Designing a minibinder against a DjlA N-terminal domain protein

The target is a co-chaperone DjlA N-terminal domain-containing protein from Synechococcales; the sequence used here may be just one domain of it.

Target sequence: MDIQSSGALLKVLNLVAMADGHISAEEEHLLELLTTQYKLQAKIIAWQDDLDQPTSILSLASKIASEYHQLAYKTAIMVASISRADGEDDFVCMEEQQLLNNLAATFELSLEQIEAIRHQAEQELKKQPNLWEVLYSCFGSQFENPGLL

The starting design is a minibinder of 93 residues with three helices.

Starting sequence: NRRRRRRRRRRRRREKMMIIILIAIALAVALLKRHRSDEEARFLRRILRQLRQQFRELSDASDDDADRIAAEHRVRLRIQVDIIAEIIIAAAQ

Structure prediction before any mutation:
Amino acid sequence: MDIQSSGALLKVLNLVAMADGHISAEEEHLLELLTTQYKLQAKIIAWQDDLDQPTSILSLASKIASEYHQLAYKTAIMVASISRADGEDDFVCMEEQQLLNNLAATFELSLEQIEAIRHQAEQELKKQPNLWEVLYSCFGSQFENPGLL
Amino acid sequence: NRRRRRRRRRRRRREKMMIIILIAIALAVALLKRHRSDEEARFLRRILRQLRQQFRELSDASDDDADRIAAEHRVRLRIQVDIIAEIIIAAAQ
């Protein structure tokens, strides 16, 4: 996966991972303070967007190359569904499902593609190593074993 | 059932954040391997150090502490991810 698509996908996966929570007023204030500090430190980096504004799925999806849209959608499903056990009430929470639906719509995936990718993600999630294989496909050799951190 | 759902949500939240942190670390390392100014390299190394510490804290946390630690790191991780991604996207232009 090209580096620009990888950067956009990282932001998508982060939105999915945090979808089942909300930002409190205290966390929002901290976000403003940290954003100001990082902008002062990052002035040598070409900065185009306001970091303290919500980033839309539509904007991020447009930065992912079309050849990676199905892989990105599958990866997002797998991140949303991580650690699901048998007998869980739902596959993903409502907030995650809304993000996944928006992603699929922006990628212009057909209903057949959506169902096939969802089924494949569910089958691959039965074993943890399959998630790491998918992440490796997206981000390549940049991945390190979690124990090397 | 309600207690089981909350415990499962906490475990899932920690695991999702740890995955995001690992991806952010990998991309930050990839950025450092490219030609960067000394100021950019120092900035990325600071972010990388923060991400490694956050991963360690989440990894070492008990199940009872994990949700609190995850909540403390959510805002910082959001900004760290946004910065890494914007540097990558800007570099592609």

The site spans several target helices and their connecting loops. Binder helix 1 runs from the region of target I82 and E96, past L10 and L13, toward F139 and F143. Helix 2 lies near target Y38 and I45, and helix 3 crosses L31, L34 and K11.

All structures and binding effects here are predictions from modelled interfaces, not measurements. Each step mutates the binder and compares the result with the parent, the best design so far.

Step 1. R13→L/V75→R makes the modelled interaction much weaker. In the parent, R13 on helix 1 forms a salt bridge with target D20, and V75 on helix 3 sits against target E27, L30 and L31. The variant has no reliable pose. Removing an ion pair and pushing a long, charged side chain toward two leucines could each be costly.

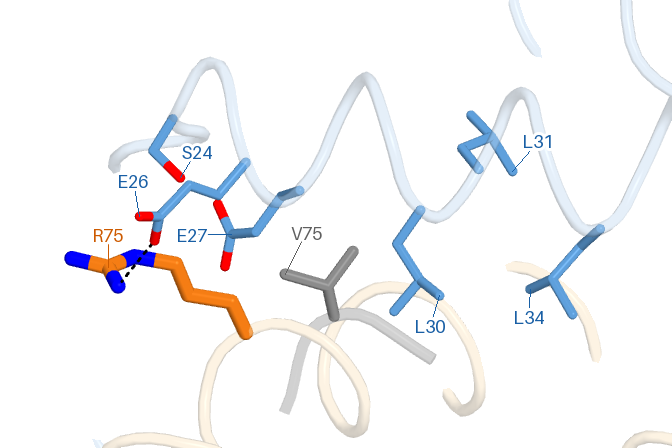
V75→R near target E27, L30, L31 and L34, with the old side chain in gray, the new one in orange and target residues in blue. These views use one predicted model apiece and draw its polar contacts as dashes; some don't hold up in repeat predictions, and the text doesn't count them.

Step 2. R8→H/R74→L leaves the modelled interaction essentially unchanged. Histidine on helix 1 gives up the salt bridge to target E88 and touches target A85 instead. On helix 3, leucine rests on target M18 as arginine did. Neither positive charge seems essential, but the parent stays.

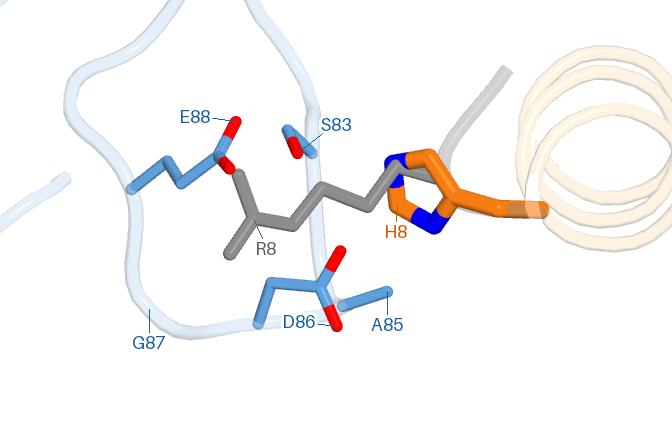
R8→H beside target A85 and E88.

Step 3. With R8→E/R13→K/I19→G/F55→Q, the design is expected to be a weaker binder. No dependable pose emerges. Glutamate would put a negative charge near target E88, and glycine removes the helix 1 side chain that covered target I82. Lysine keeps the charge that paired with target D20, while F55 on helix 2 had no consistent contact. The blame cannot be apportioned.

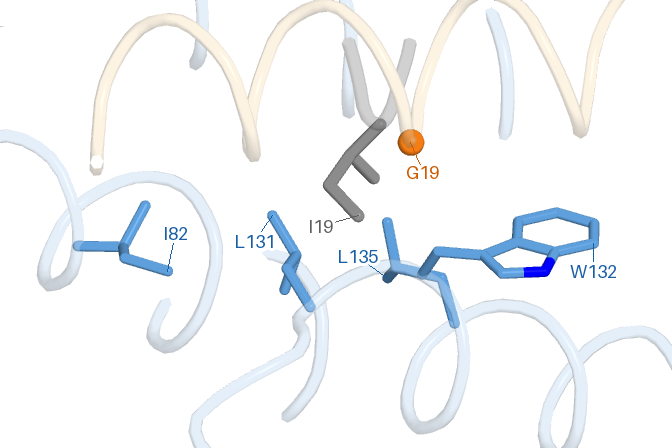
I19→G near target I82, L131, W132 and L135.

Step 4. The modelled interaction gets stronger with I19→V/A85→G. Valine keeps the contact with target I82. On helix 3, alanine lay against target G7 and K11, which glycine only grazes, and binder E86 is no longer close to the like-charged target D49. Less crowding or repulsion may help, though neither mutation is tested alone. This variant becomes the parent.

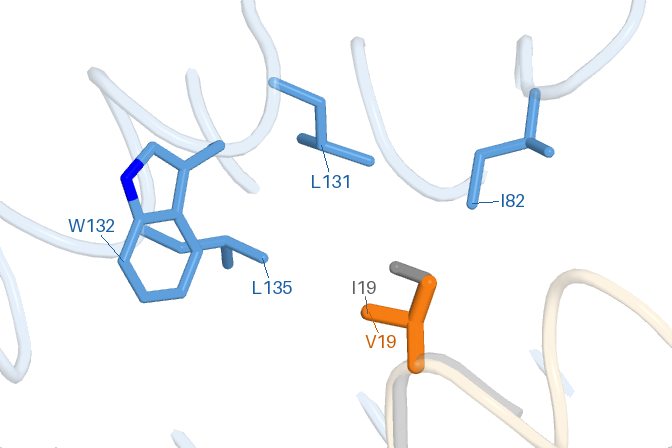
I19→V with target I82, L131, W132 and L135.

Step 5. R9→N/I20→N gives what is expected to be a much weaker binder. Both residues are on helix 1, where R9 only brushes target D20 and C93 but I20 is seated on target L13, N14 and A17. The variant cannot be placed with confidence. Putting a polar amide in that largely nonpolar seat is the likelier problem.

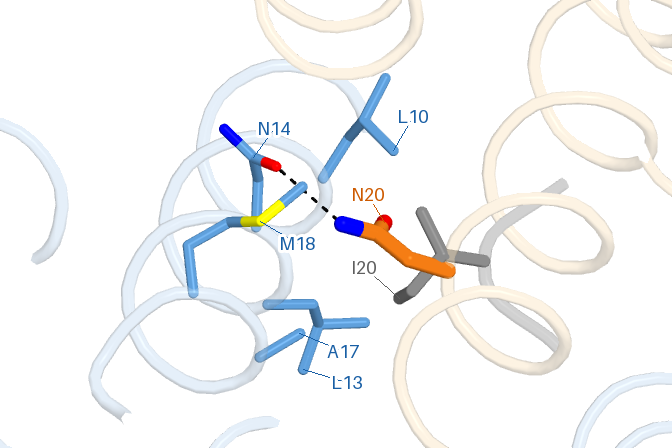
I20→N facing target L13, N14 and A17.

Step 6. Under K16→L/D82→S, the modelled interaction gets far weaker. K16 on helix 1 does several jobs: it lies along target A17, A80 and I82, hydrogen-bonds to the A80 backbone and pairs with target E96. Leucine could supply only the packing. Serine also removes the helix 3 negative charge beside target K11. No trustworthy pose remains to tell these losses apart.

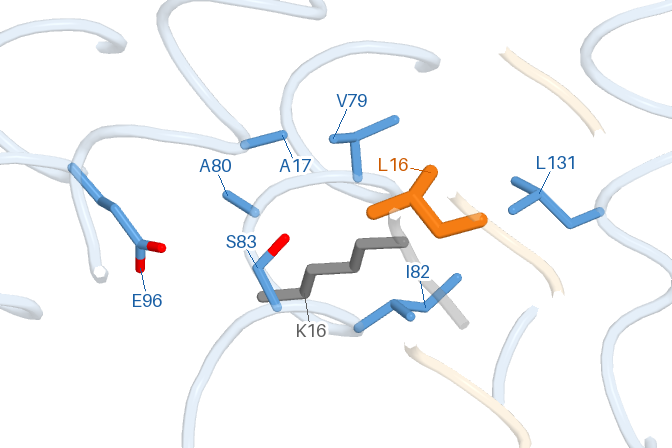
K16→L among target A17, A80, I82 and E96.

Step 7. V19→F alone weakens the modelled interaction. Valine touches just target I82, whereas the ring reaches target V79, I82, L131, V134 and L135. Elsewhere, binder A24 gains target L10 and binder R76 loses target L34. The contacts do not explain the decline, a reminder that touching more residues need not mean fitting better.

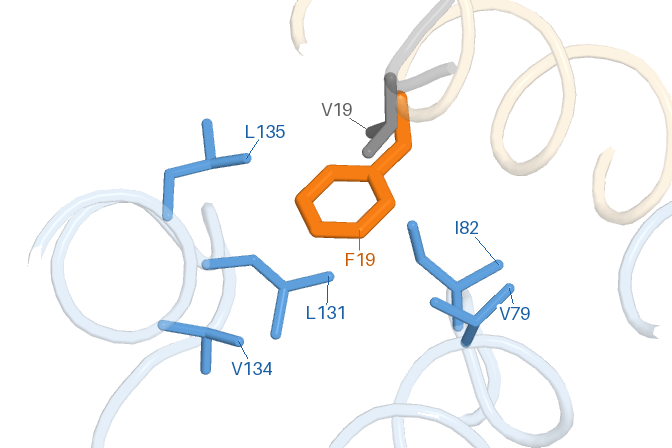
V19→F with target V79, I82, L131, V134 and L135.

Step 8. A30→H/L77→D is expected to make a far weaker binder. A30 on helix 1 lies against target Q142, and L77 on helix 3 covers target M18. The variant's placement is uncertain. A carboxylate is a poor partner for methionine and costly to bury, which may account for the drop, though the bulkier histidine could contribute.

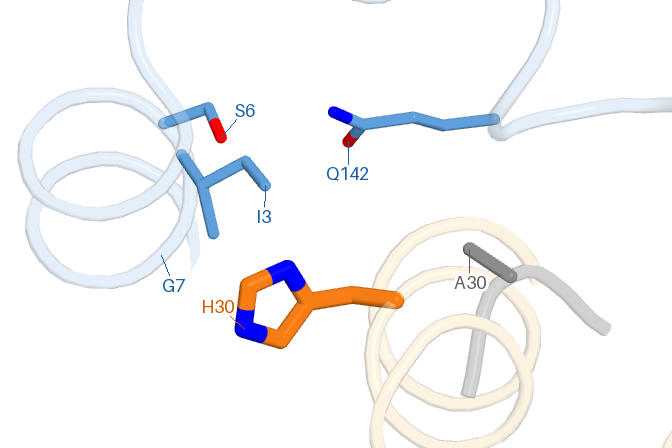
A30→H near target I3, S6, G7 and Q142.

Step 9. I23→F makes the modelled interaction stronger. Isoleucine, in the middle of helix 1, touches target L10 and F139. Phenylalanine keeps both and adds target L9, L13 and W132, while nearby contacts shift, with binder V19 moving from target I82 to L131. The ring appears to fill a hydrophobic pocket more completely, and this single mutation is carried forward.

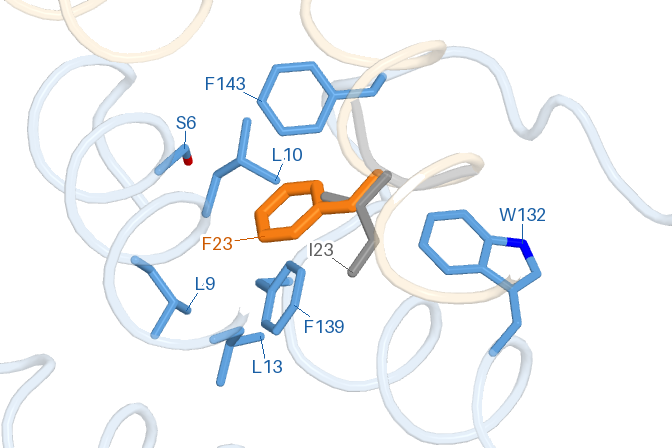
I23→F with target L9, L10, L13, W132 and F139.

Step 10. After R12→K/F55→Y, the design is expected to be a stronger binder. Lysine on helix 1 keeps the charge and the contact with target I82 but lets go of target S83. On helix 2, phenylalanine touched target L149, while tyrosine has no persistent partner. These contacts offer no clear reason for the gain. Both mutations pass into the new parent.

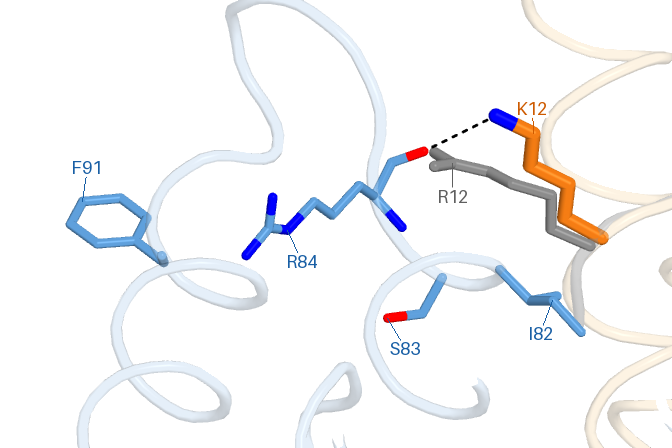
R12→K beside target I82 and S83.

Step 11. With K16→T/L22→F, the modelled interaction gets much weaker. Threonine loses lysine's salt bridge to target E96 and its packing on target A17 and V79, touching target L131 instead. Phenylalanine at 22 meets target W132 and P146, as leucine did. Meanwhile binder F23 slips away from target L9, L10 and L13, suggesting that helix 1 has been unseated by one mutation or both.

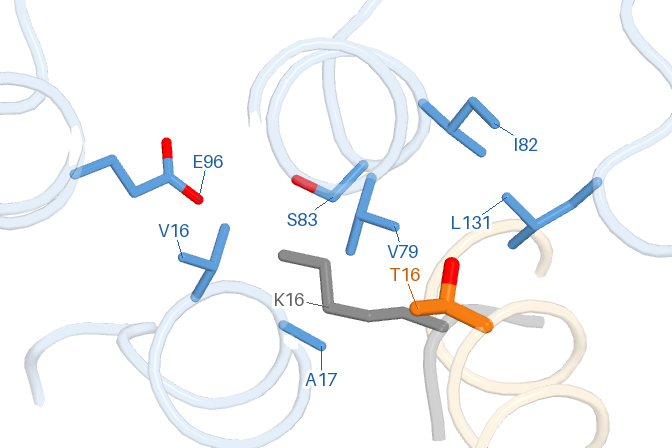
K16→T near target A17, V79, E96 and L131.

Step 12. A far weaker binder is expected from R13→V/A24→L. The model finds no convincing pose. Valine cannot replace the salt bridge from R13 to target D20. A24, also on helix 1, already touches target L10 with just a methyl group, so leucine may not have room.

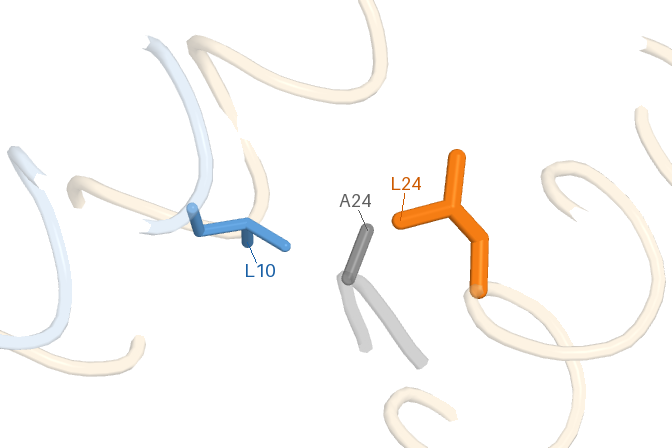
A24→L next to target L10.

Step 13. A30→V/I47→F/I79→M/Q80→L greatly weakens the modelled interaction. In the parent, A30 touches target F143, and the other three converge on target Y38: I47 leans on it from helix 2, I79 on helix 3 contacts it along with target L31 and L34, and Q80 hydrogen-bonds to it. Leucine cannot make that bond, and the tyrosine's surroundings may be disrupted. Without a reliable pose, this remains a guess.

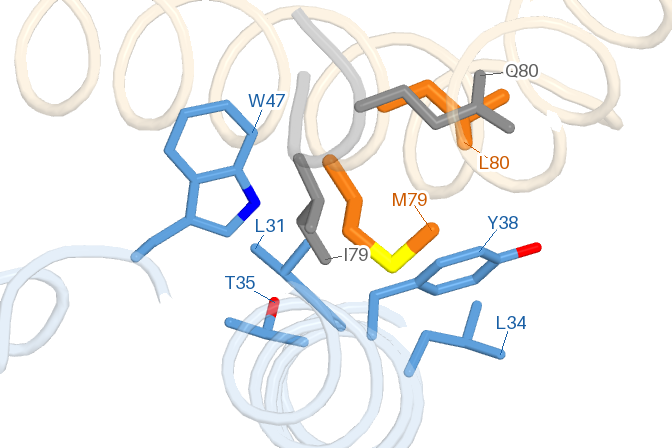
I79→M/Q80→L near target L31, L34, T35 and Y38.

Step 14. The modelled interaction gets weaker with E39→P/D82→N. Position 39 on helix 2 has no lasting target contact before or after. Asparagine at 82 still touches target K11 but cannot form aspartate's salt bridge, and binder R78 loses target M18. The missing charge is a plausible cause, although proline could also disturb its helix.

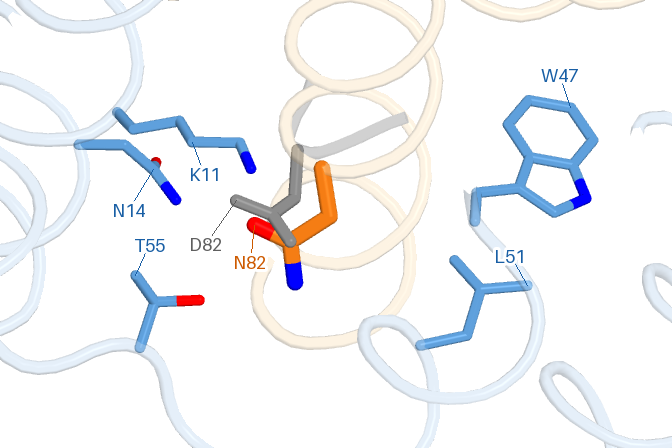
D82→N beside target K11 and N14.

Step 15. F43→H/I84→G yields a design expected to be a much weaker binder. F43 on helix 2 rests on target Y38 and Q41, and I84 on helix 3 on target L10. The variant has no well-defined pose. Histidine is more polar, and glycine removes a side chain while loosening the helix, so hydrophobic packing probably suffers.

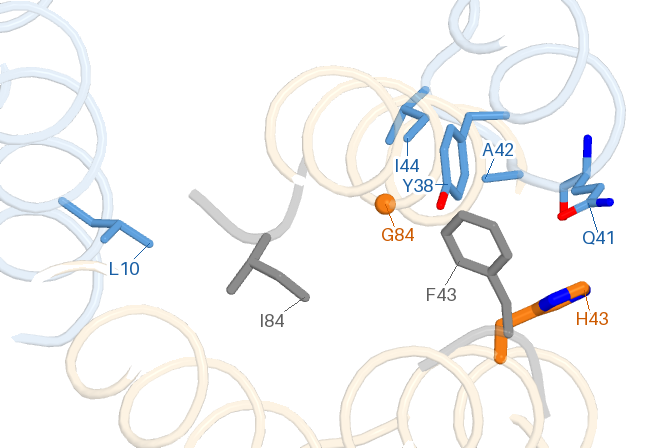
F43→H/I84→G, with the variant laid onto the parent's pose, near target L10, Y38 and Q41.

Step 16. V19→F/I20→L/E40→A/E86→D makes the modelled interaction stronger. F19 spreads over target V79, I82, L131, V134 and L135, where valine touched L131 and W132. L20 keeps target L13 and N14 but leaves A17. On helix 2, A40 gains a contact with target W47. On helix 3, D86 preserves the salt bridge to target K11 and trades W47 for target Q53. F19 reached the same residues in step 7 with the opposite result, so either its value depends on neighbours such as L20 and F23, or the other mutations supply the gain. All four are carried forward.

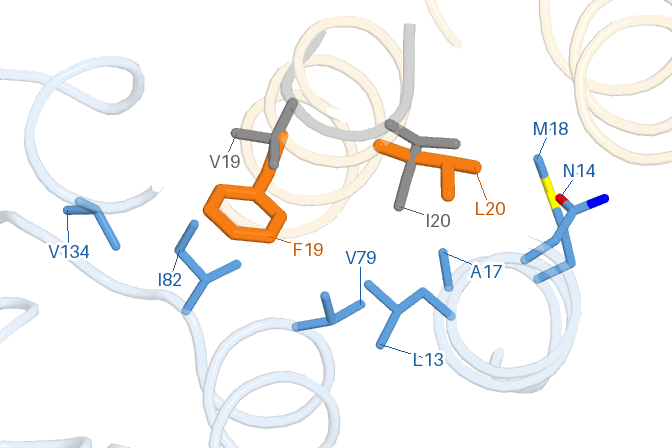
V19→F/I20→L with target L13, N14, V79, I82 and V134.

Step 17. K16→Q/A30→E leaves the modelled interaction about the same. Glutamine gives up lysine's salt bridges to target D20 and E96 but hydrogen-bonds to target E96 and the V79 backbone. Binder K12 now pairs with E96, which may compensate. Position 30 has no regular contact with either side chain. The parent is retained.

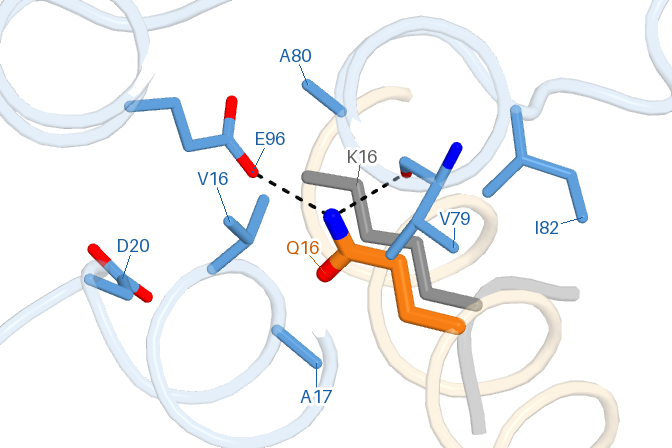
K16→Q among target A17, D20, V79, I82 and E96.

Step 18. With R8→Y/A24→P, the modelled interaction gets far weaker. Arginine only skimmed target E88, whereas tyrosine contacts and hydrogen-bonds to target D86. Proline still touches target L10, but binder E15 and F19 lose target I82, and F19 also loses V134. Proline lacks the backbone NH a helix needs, so a distorted helix 1 is a reasonable explanation.

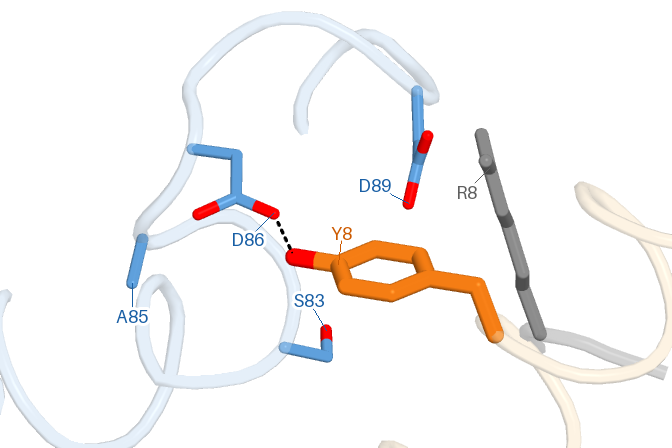
R8→Y near target A85 and D86, with the parent laid onto the new pose.

The best design overall is the one from step 16. It is expected to be a much stronger binder than the starting design, and its interface is predicted with confidence. Relative to the start, it carries R12→K/I19→F/I20→L/I23→F/E40→A/F55→Y/A85→G/E86→D.

Final sequence: NRRRRRRRRRRKRREKMMFLILFAIALAVALLKRHRSDEAARFLRRILRQLRQQYRELSDASDDDADRIAAEHRVRLRIQVDIIGDIIIAAAQ

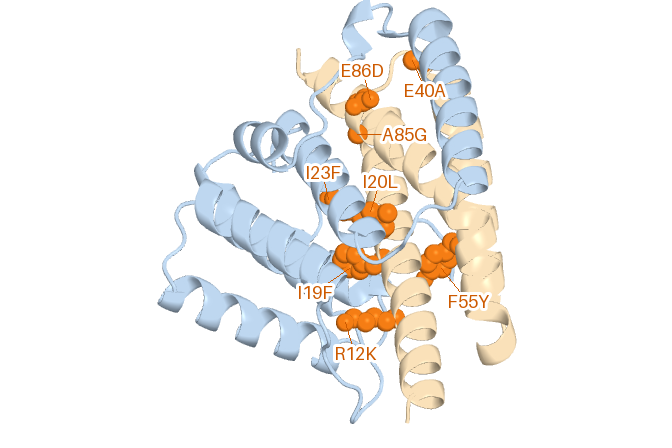
The whole final complex, with the target in pale blue, the binder in pale orange and side chains that differ from the start as orange spheres.

What does this target want? The predictions favor a hydrophobic face on binder helix 1. The clearest evidence is for phenylalanine at 23, against target L9, L10, L13 and F139. Beside it they favor an aliphatic residue at 20 and alanine at 24, while phenylalanine at 19 suits the final combination but did not help alone. On helices 2 and 3, the favored design keeps nonpolar F43, V75, L77, I79 and I84 against target Y38, L31, M18 and L10, with Q80 hydrogen-bonding to Y38.

Around this core, the predictions favor a long polar side chain at binder position 16, lysine or glutamine, that reaches target E96. They also favor acidic residues at 82 and 86 facing target K11, and keeping R13, which pairs with target D20 in earlier parents. They disfavor charged or polar replacements in the nonpolar contacts, leucine or threonine at 16, and bulk or proline at 24. Most of these warnings come from mutations made together, so they are less certain than the preference at 23.